# Shaping a nanobody against an HMA domain-containing protein

The target, an HMA domain-containing protein from Prevotellaceae, or possibly one domain of it: MALAIVSITTFAQKAKSADTLQITTTPQMHCSNCEKKIKGNIRFVKGVKKIDTSISNQTVTIVYEPKKSNYQDFVKAFENIGYSIEKVSNKK

The starting nanobody: QVQLQESGGGLVQAGDSLRLSCAASGRTISDYIMGWFRQAPGKEREFVAASGLGNFYRDSVKGRFTISRNNAKNTVYLQMNSLKPEDTAVYYCVAADPSSDKGGNGASDYDYWGQGTQVTVSS

A model of the two together, with the target as the first chain:
């Protein structure tokens, strides 16, 4: 009987070791202390590799492992430090 | 510019407790994320615990290990209870500047490392 190795490859659809999330915050970041608070706390979401903050662009860019965390994990983590977040959209 | 010195390691039996200490000098620890990594023979260094805005733990030590700090003594601690042979490793005190663009919690994301203290748990 076959080769029930049907899941030819569960691999491909979630195989990336890293993905990139770009978001905005509410309230907006106004100073380096806001950036420090975000960087120093969000890094503990599982799988985070890098966090870049930009006050001039009002964005946070997070490189992370999608096998270890997802967007809702970031929503919760930001809420714990007083921020609501929203994804930066290609259509915006 | 931060120097870290661990102490408190040793040989214990499964089920025992140990308390690791890490004395810091050069800078006050209140400005830093402080933490612990460990490395078992033949394995990569792995995250154990960190003290930032809150306390963070690897899943396998939650409920058994507690990180704490005393800013007046410039010292961070790791209380290790219910030790298992799998906890055998060299334990490293680590520190990271939270303003850095290093944003993860892997070994390469911590700029300052102690020399390590051996913890051996026999069955």
């Amino acid at each position: 009987m076959a080769l029930a190795i049907v899941s030819i490859t569960t691999f491909a659809q979630k195989a990336k070791s890293a993905d990139t999330l770009q978001i905005t915050t509410t309230p907006q970041m106004h100073c380096s202390n806001c950036e420090k608070k975000i960087k120093g706390n969000i890094r503990f979401v599982k799988g985070v590799k890098k966090i870049d903050t930009s006050i001039s662009n009002q964005t946070v860019t997070i490189v992370y492992e999608p096998k270890k965390s997802n967007y809702q994990d970031f929503v919760k983590a930001f809420e714990n430090i007083g921020y609501s977040i929203e994804k930066v959209s290609n259509k915006k | 510019q931060v120097q870290l010195q661990e102490s408190g390691g040793g040989l214990v039996q499964a089920g025992d407790s140990l308390r690791l200490s890490c004395a810091a000098s050069g800078r006050t620890i209140s400005d830093y994320i402080m933490g612990w990594f460990r490395q078992a023979p033949g394995k990569e260094r792995e995250f154990v615990a960190a003290s930032g805005l809150g306390n963070f733990y690897r899943d396998s030590v939650k409920g058994r290990f507690t990180i704490s700090r005393n800013n007046a003594k410039n010292t961070v601690y790791l209380q290790m209870n219910s030790l298992k042979p799998e906890d055998t490793a060299v334990y490293y005190c680590v520190a990271a500047d939270p303003s850095s663009d290093k944003g993860g919690n892997g070994a390469s994301d911590y700029d300052y490392w102690g020399q390590g203290t051996q913890v051996t748990v026999s069955s």

The target's site spans a helix bearing Lys39, Arg43 and Phe44, a loop bearing Lys46, and a strand from Lys49 to Asp52. Numbering is sequential along each chain and follows no antibody scheme.

Each candidate carries two swaps in the binder and is compared with the parent, the best design so far. Every structure and every change in binding here is computed, with none measured.

## CDR3 along the helix and strand

Binder Ser100 grazes target Lys39, while binder Asp101 sits near the like charge of target Asp52. What happens to affinity when S100Q and D101Y are introduced?

Prediction: Affinity falls. No reliable pose emerges to explain why, but removing the charge repulsion is apparently not enough.

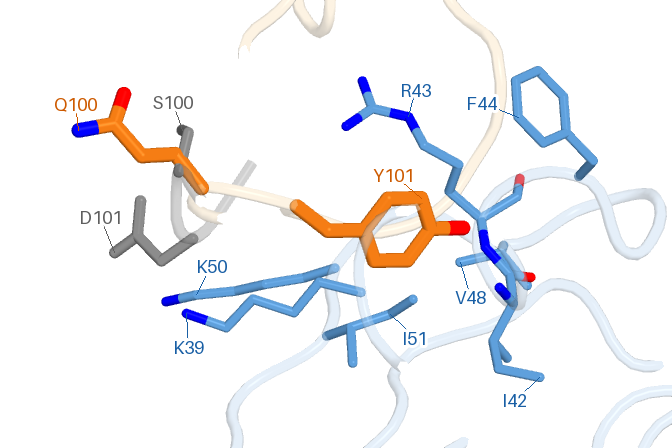
S100Q and D101Y overlaid on the parent's pose, with old side chains gray, new ones orange, and target residues, including Lys39 and Arg43, blue. Dashes in these pictures mark polar contacts in a single prediction; some don't hold up in repeat predictions, and the text doesn't count them.

Binder Pro98 brushes target Lys36, Lys39 and Gly40, and Asp101 still faces the target's Asp52. Does the P98H, D101Q candidate hold on more tightly?

Prediction: Seemingly not; its grip stays similar, and the parent stands. The pose shifts: Gln101 rests against target Lys39, His98 finds no steady partner, and contacts with target Arg43 and Phe44 are lost, perhaps offsetting any relief from repulsion.

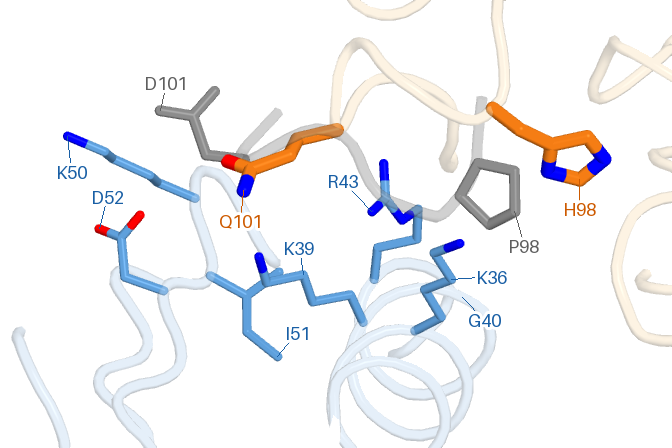
P98H and D101Q near target Lys39 and Asp52.

Take the same lightly touching proline and the same aspartate. Do P98S and D101T hurt binding?

Prediction: No, they help greatly, and this candidate becomes the parent. Thr101 lies against target Lys50 and Asp52 and forms a backbone-to-backbone hydrogen bond with Ile51. Ser98 only grazes target Arg43, but binder Ser100 gains a backbone bond to that arginine, and Gly104 now bonds to its backbone. Uncharged and suited to extended backbones, threonine plausibly favors strand pairing, though the swaps share the credit.

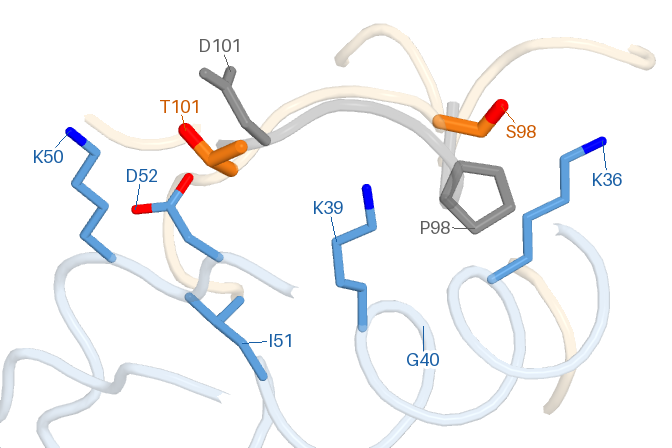
P98S and D101T near target Lys39, Lys50, Ile51 and Asp52.

Binder Ser99 skims target Lys39, next to Ser100 with its new bond. Where does the S99G, S100R candidate land relative to the parent?

Prediction: Far below it. Arg100 keeps the backbone bond, but Gly99 has no steady contact and Thr101 leaves target Lys50. Extra flexibility and positive charge beside a basic helix may both cost.

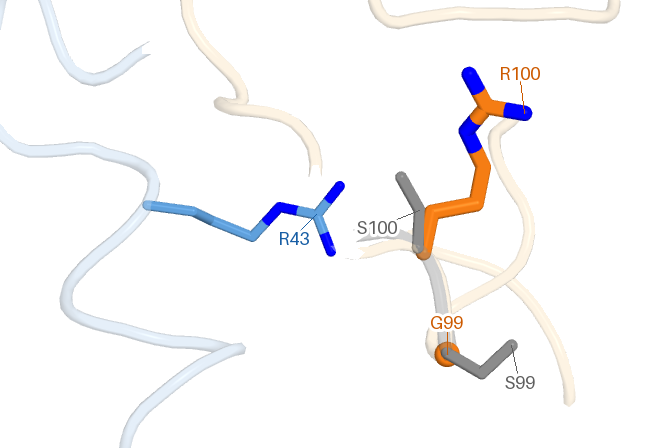
S99G and S100R beside target Arg43.

Binder Gly104 bonds to the backbone of target Arg43, and binder Asp109 brushes target Val48 and Lys49. Is complex formation favored or disfavored by G104W and D109W?

Prediction: Strongly disfavored. There is no dependable pose; two tryptophans may simply crowd the loop.

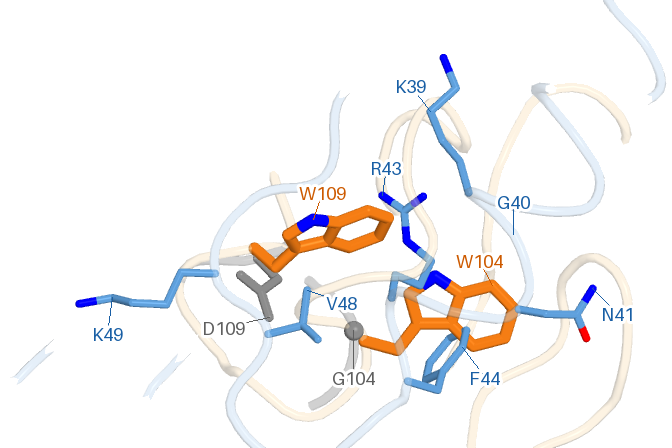
G104W and D109W overlaid on the parent's pose near target Arg43, Val48 and Lys49.

Consider that aspartate again, along with Ser100, whose backbone holds target Arg43. What happens to affinity with S100N and D109N?

Prediction: Affinity falls sharply. Neither asparagine keeps steady contact, although binder Ile33 gains packing against target Phe44. The loop may be reshaped, and losing negative charge could weaken attraction to this basic site.

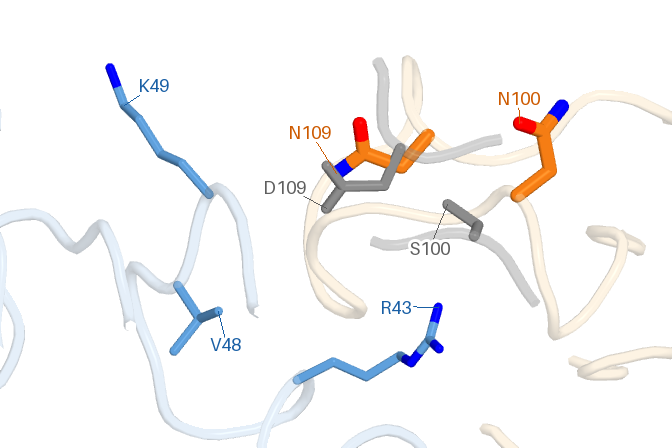
S100N and D109N near target Arg43, Val48 and Lys49.

## Around target Phe44 and the strand edge

Binder Ala50 rests against target Phe44, while Thr101 pairs with the target's strand. Does the A50I, T101E candidate hold on more tightly?

Prediction: Seemingly not; its grip loosens greatly. The pose is uncertain, but glutamate could restore repulsion with target Asp52, and isoleucine could crowd Phe44.

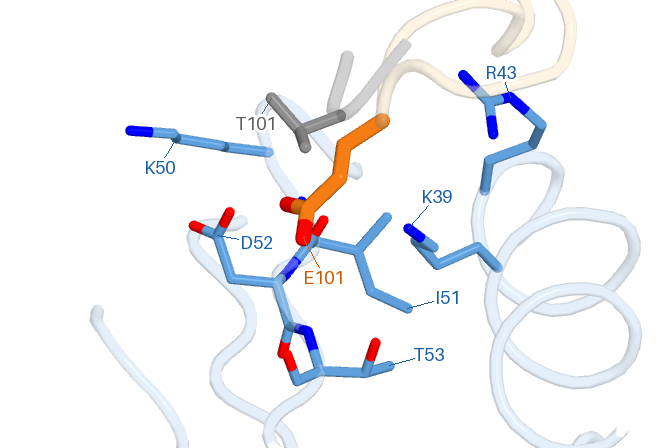
T101E overlaid on the parent's pose near target Lys50, Ile51 and Asp52.

Binder Lys102 bonds through its backbone to target Arg43, and binder Asn105 skims the target from Arg43 to Lys46. Do K102R and N105R hurt binding?

Prediction: No, they help, and both pass into the new parent. Arg102 keeps its bond, while Arg105 lies against target Phe44 and Lys46 and hydrogen-bonds to the Phe44 backbone. Binder Ser98 also gains a backbone bond to target Arg43. The longer reach at 105 looks useful, though neither swap is tested alone.

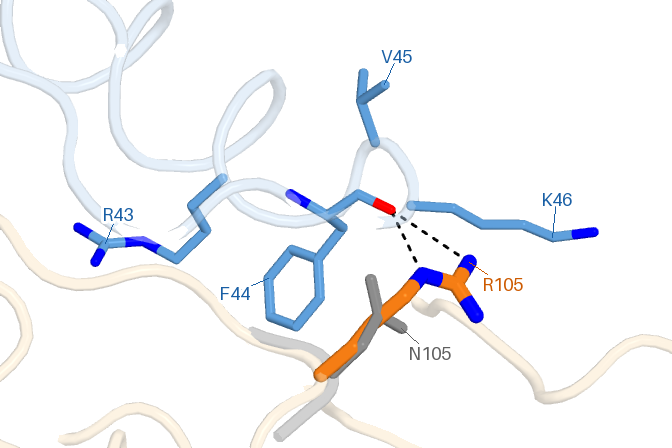
N105R beside target Phe44 and Lys46.

Binder Ser100 still holds target Arg43, and Thr101 the strand. Where does the S100Y, T101R candidate land relative to the parent?

Prediction: Far below it. Tyr100 adds packing along the target's helix, but Arg101 trades the strand for target Arg43, and binder Gly103 loses its backbone bond with target Lys49. Helix contact apparently cannot replace strand pairing.

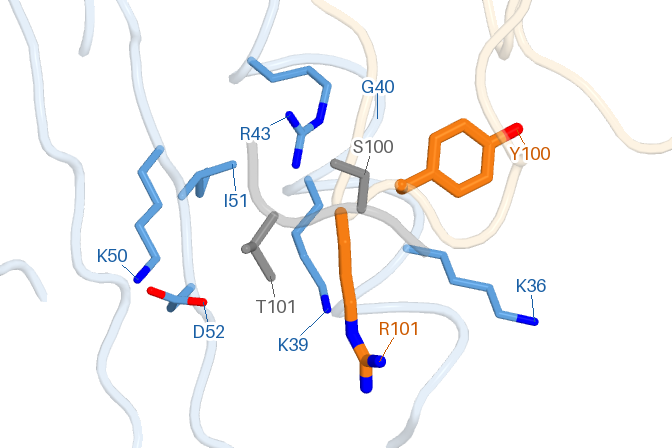
S100Y and T101R near target Lys36, Lys39, Arg43 and Ile51.

Binder Ala50 meets target Phe44, and binder Gly103 pairs with target Lys49. Is complex formation favored or disfavored by A50W and G103Q?

Prediction: Strongly disfavored. No trustworthy pose results, possibly because these positions have little room for larger side chains.

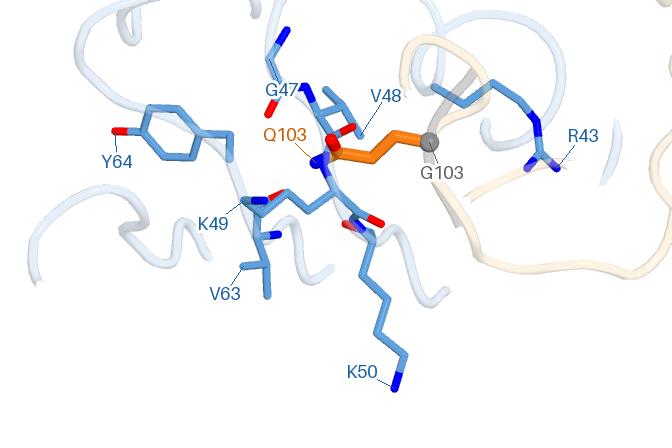
G103Q overlaid on the parent's pose near target Val48, Lys49 and Lys50.

Binder Thr101 and Gly104 bond to the backbones of target Ile51 and Arg43, respectively. What happens to affinity with T101Q and G104S?

Prediction: Affinity falls. Both bonds survive, and new hydrogen bonds reach target Asp52 and Arg43. Yet threonine's packing disappears, as does that of binder Leu53 against target Lys37. Added polar bonds may not repay a poorer fit.

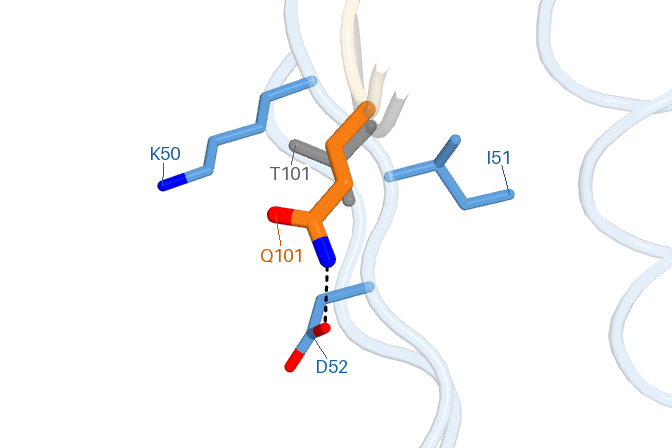
T101Q beside target Lys50, Ile51 and Asp52.

Binder Tyr57 has no steady target contact, whereas Arg105 engages target Phe44 and Lys46. Does the Y57T, R105A candidate hold on more tightly?

Prediction: Seemingly not; its grip is much looser. Ala105 only grazes the target, and binder Asp59 loses its salt bridge to target Lys46. This fits a need for reach at 105, though Tyr57 might also support the binder's fold.

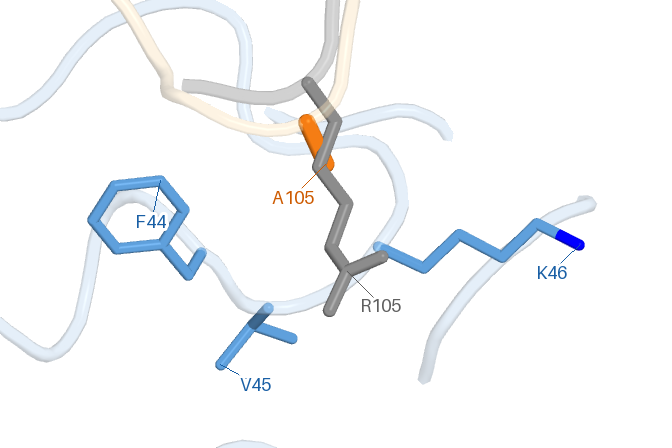
R105A beside target Phe44, Val45 and Lys46.

## The CDR3 backbone around target Arg43

Binder Gly103 and Gly104 pair with the backbones of target Lys49 and Arg43. Do G103K and G104Y hurt binding?

Prediction: Yes, severely, and no reliable pose remains. Glycine permits close approaches and unusual backbone angles, which this turn may need.

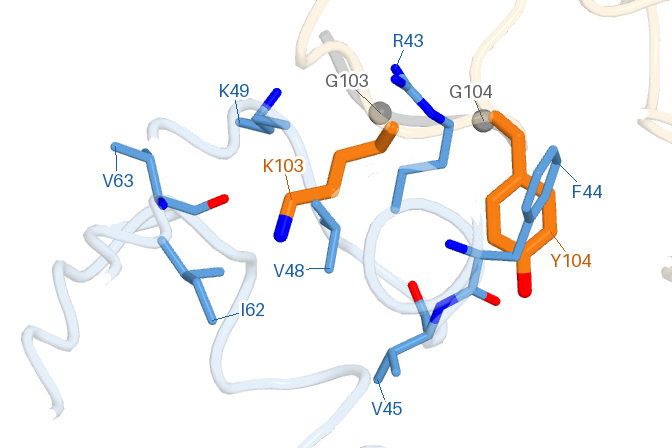
G103K and G104Y overlaid on the parent's pose near target Arg43 and Lys49.

Binder Ser99 brushes target Lys39, while Gly103 bonds to the target's strand. Where does the S99T, G103P candidate land relative to the parent?

Prediction: Far below it, with its placement unresolved. Proline restricts the backbone and lacks an amide hydrogen, so it could disrupt the pairing.

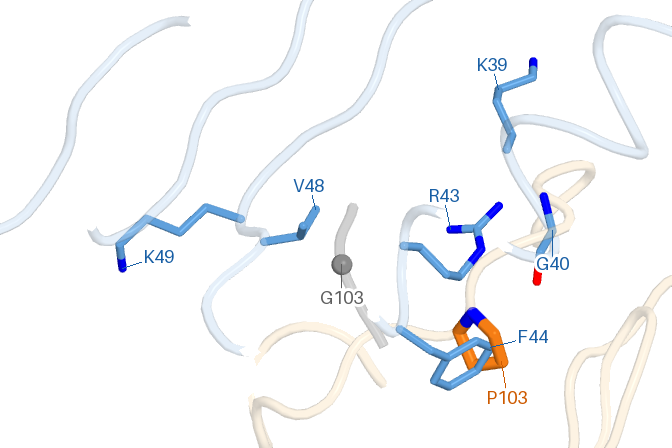
G103P overlaid on the parent's pose near target Arg43, Val48 and Lys49.

Binder Arg102 offers its backbone to target Arg43, and binder Tyr110 grazes target Phe44. Is complex formation favored or disfavored by R102W and Y110I?

Prediction: Strongly disfavored. Without a dependable pose, the contacts cannot tell us why.

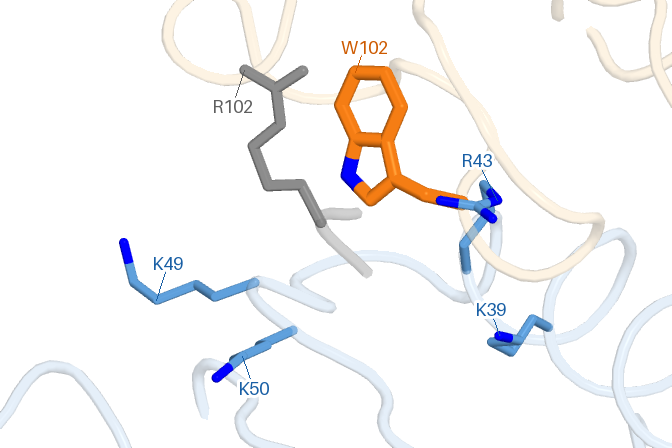
R102W overlaid on the parent's pose near target Arg43, Lys49 and Lys50.

Return to binder Ser100, bonded to target Arg43, and binder Asp109, skimming target Val48 and Lys49. What happens to affinity with S100T and D109N?

Prediction: Affinity falls steeply. Thr100 keeps its bond, but Asn109 loses contact, and binder Leu53, Ser98 and Thr101 release target Lys37, Arg43 and Lys50, respectively. Added branching or lost charge may unsettle the loop.

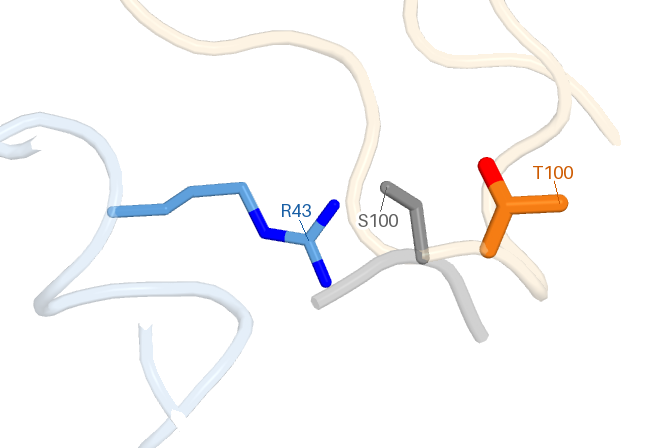
S100T beside target Arg43.

## CDR2 against target Lys46 and Phe44

Binder Asp59 forms a salt bridge with target Lys46, while Asp109 lightly touches the target's Val48 and Lys49. Does the D59N, D109Y candidate hold on more tightly?

Prediction: Seemingly not; its grip loosens. Asn59 merely brushes the lysine, Tyr109 adds no contact, and Ser98 loses its bond to target Arg43. Removing two acids probably weakens attraction to the site.

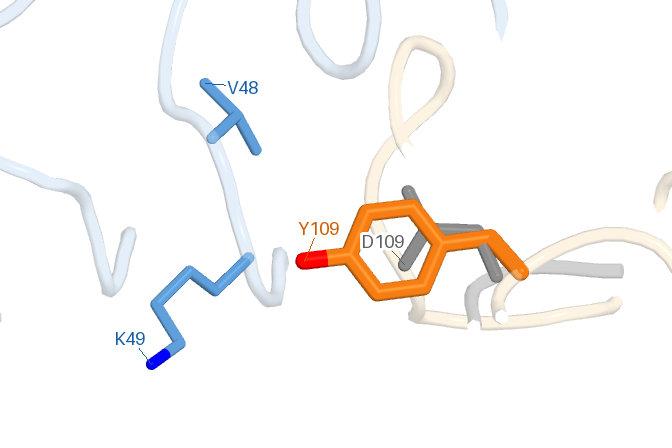
D109Y beside target Val48 and Lys49.

Binder Ala50 and Phe56 both lie against target Phe44, with Phe56 also meeting target Asn41. Do A50L and F56W hurt binding?

Prediction: Yes, badly. The larger residues keep those contacts, and binder Ile33 reaches Phe44, but binder Phe47 loses it and Ser98 releases target Arg43. Extra bulk may displace a ring that already fits.

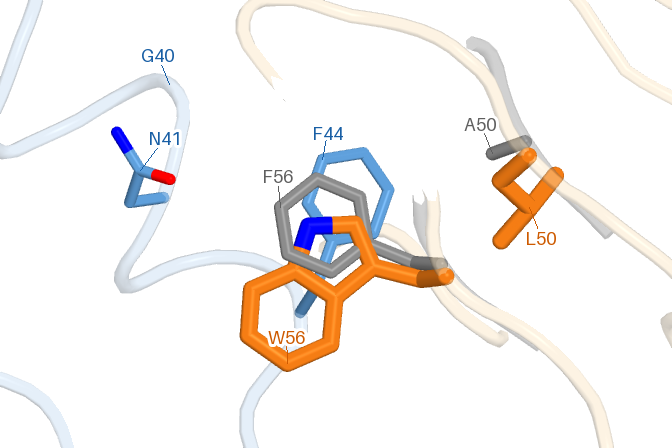
A50L and F56W near target Gly40, Asn41 and Phe44.

## The whole interface

The best design carries P98S, D101T, K102R and N105R. It has a confidently modelled interface and is predicted to bind far better than the start.

Its sequence: QVQLQESGGGLVQAGDSLRLSCAASGRTISDYIMGWFRQAPGKEREFVAASGLGNFYRDSVKGRFTISRNNAKNTVYLQMNSLKPEDTAVYYCVAADSSSTRGGRGASDYDYWGQGTQVTVSS

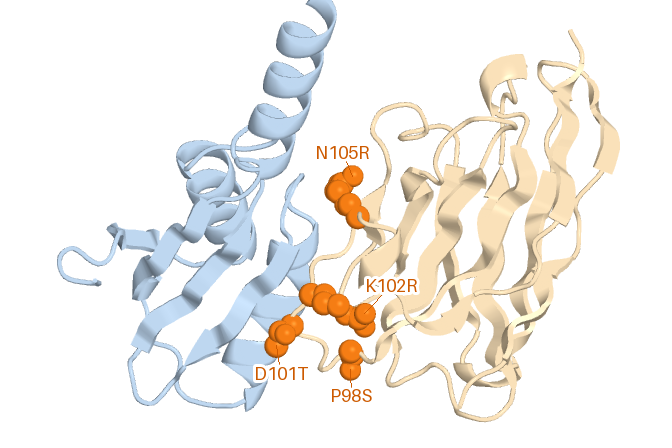
The final complex, with the target pale blue, the binder pale orange and side chains changed from the start as orange spheres.

What does this target want? The predictions favor a CDR3 that binds largely through its backbone: binder positions 98, 100, 102 and 104 hold target Arg43, while 101 and 103 pair with the target's strand. That arrangement does best with serines at 98 to 100, a compact, neutral threonine at 101, and glycines at 103 and 104. Arginines at 102 and 105 are favored together, the latter reaching target Phe44 and Lys46.

The predictions also favor keeping binder Phe47, a small Ala50 and Phe56 around target Phe44, along with the binder's acids at 59 and 109. They argue against bulk at binder positions 50, 100, 103 and 104, and against either charge at 101. Because the swaps come in pairs, each single-position preference remains an inference.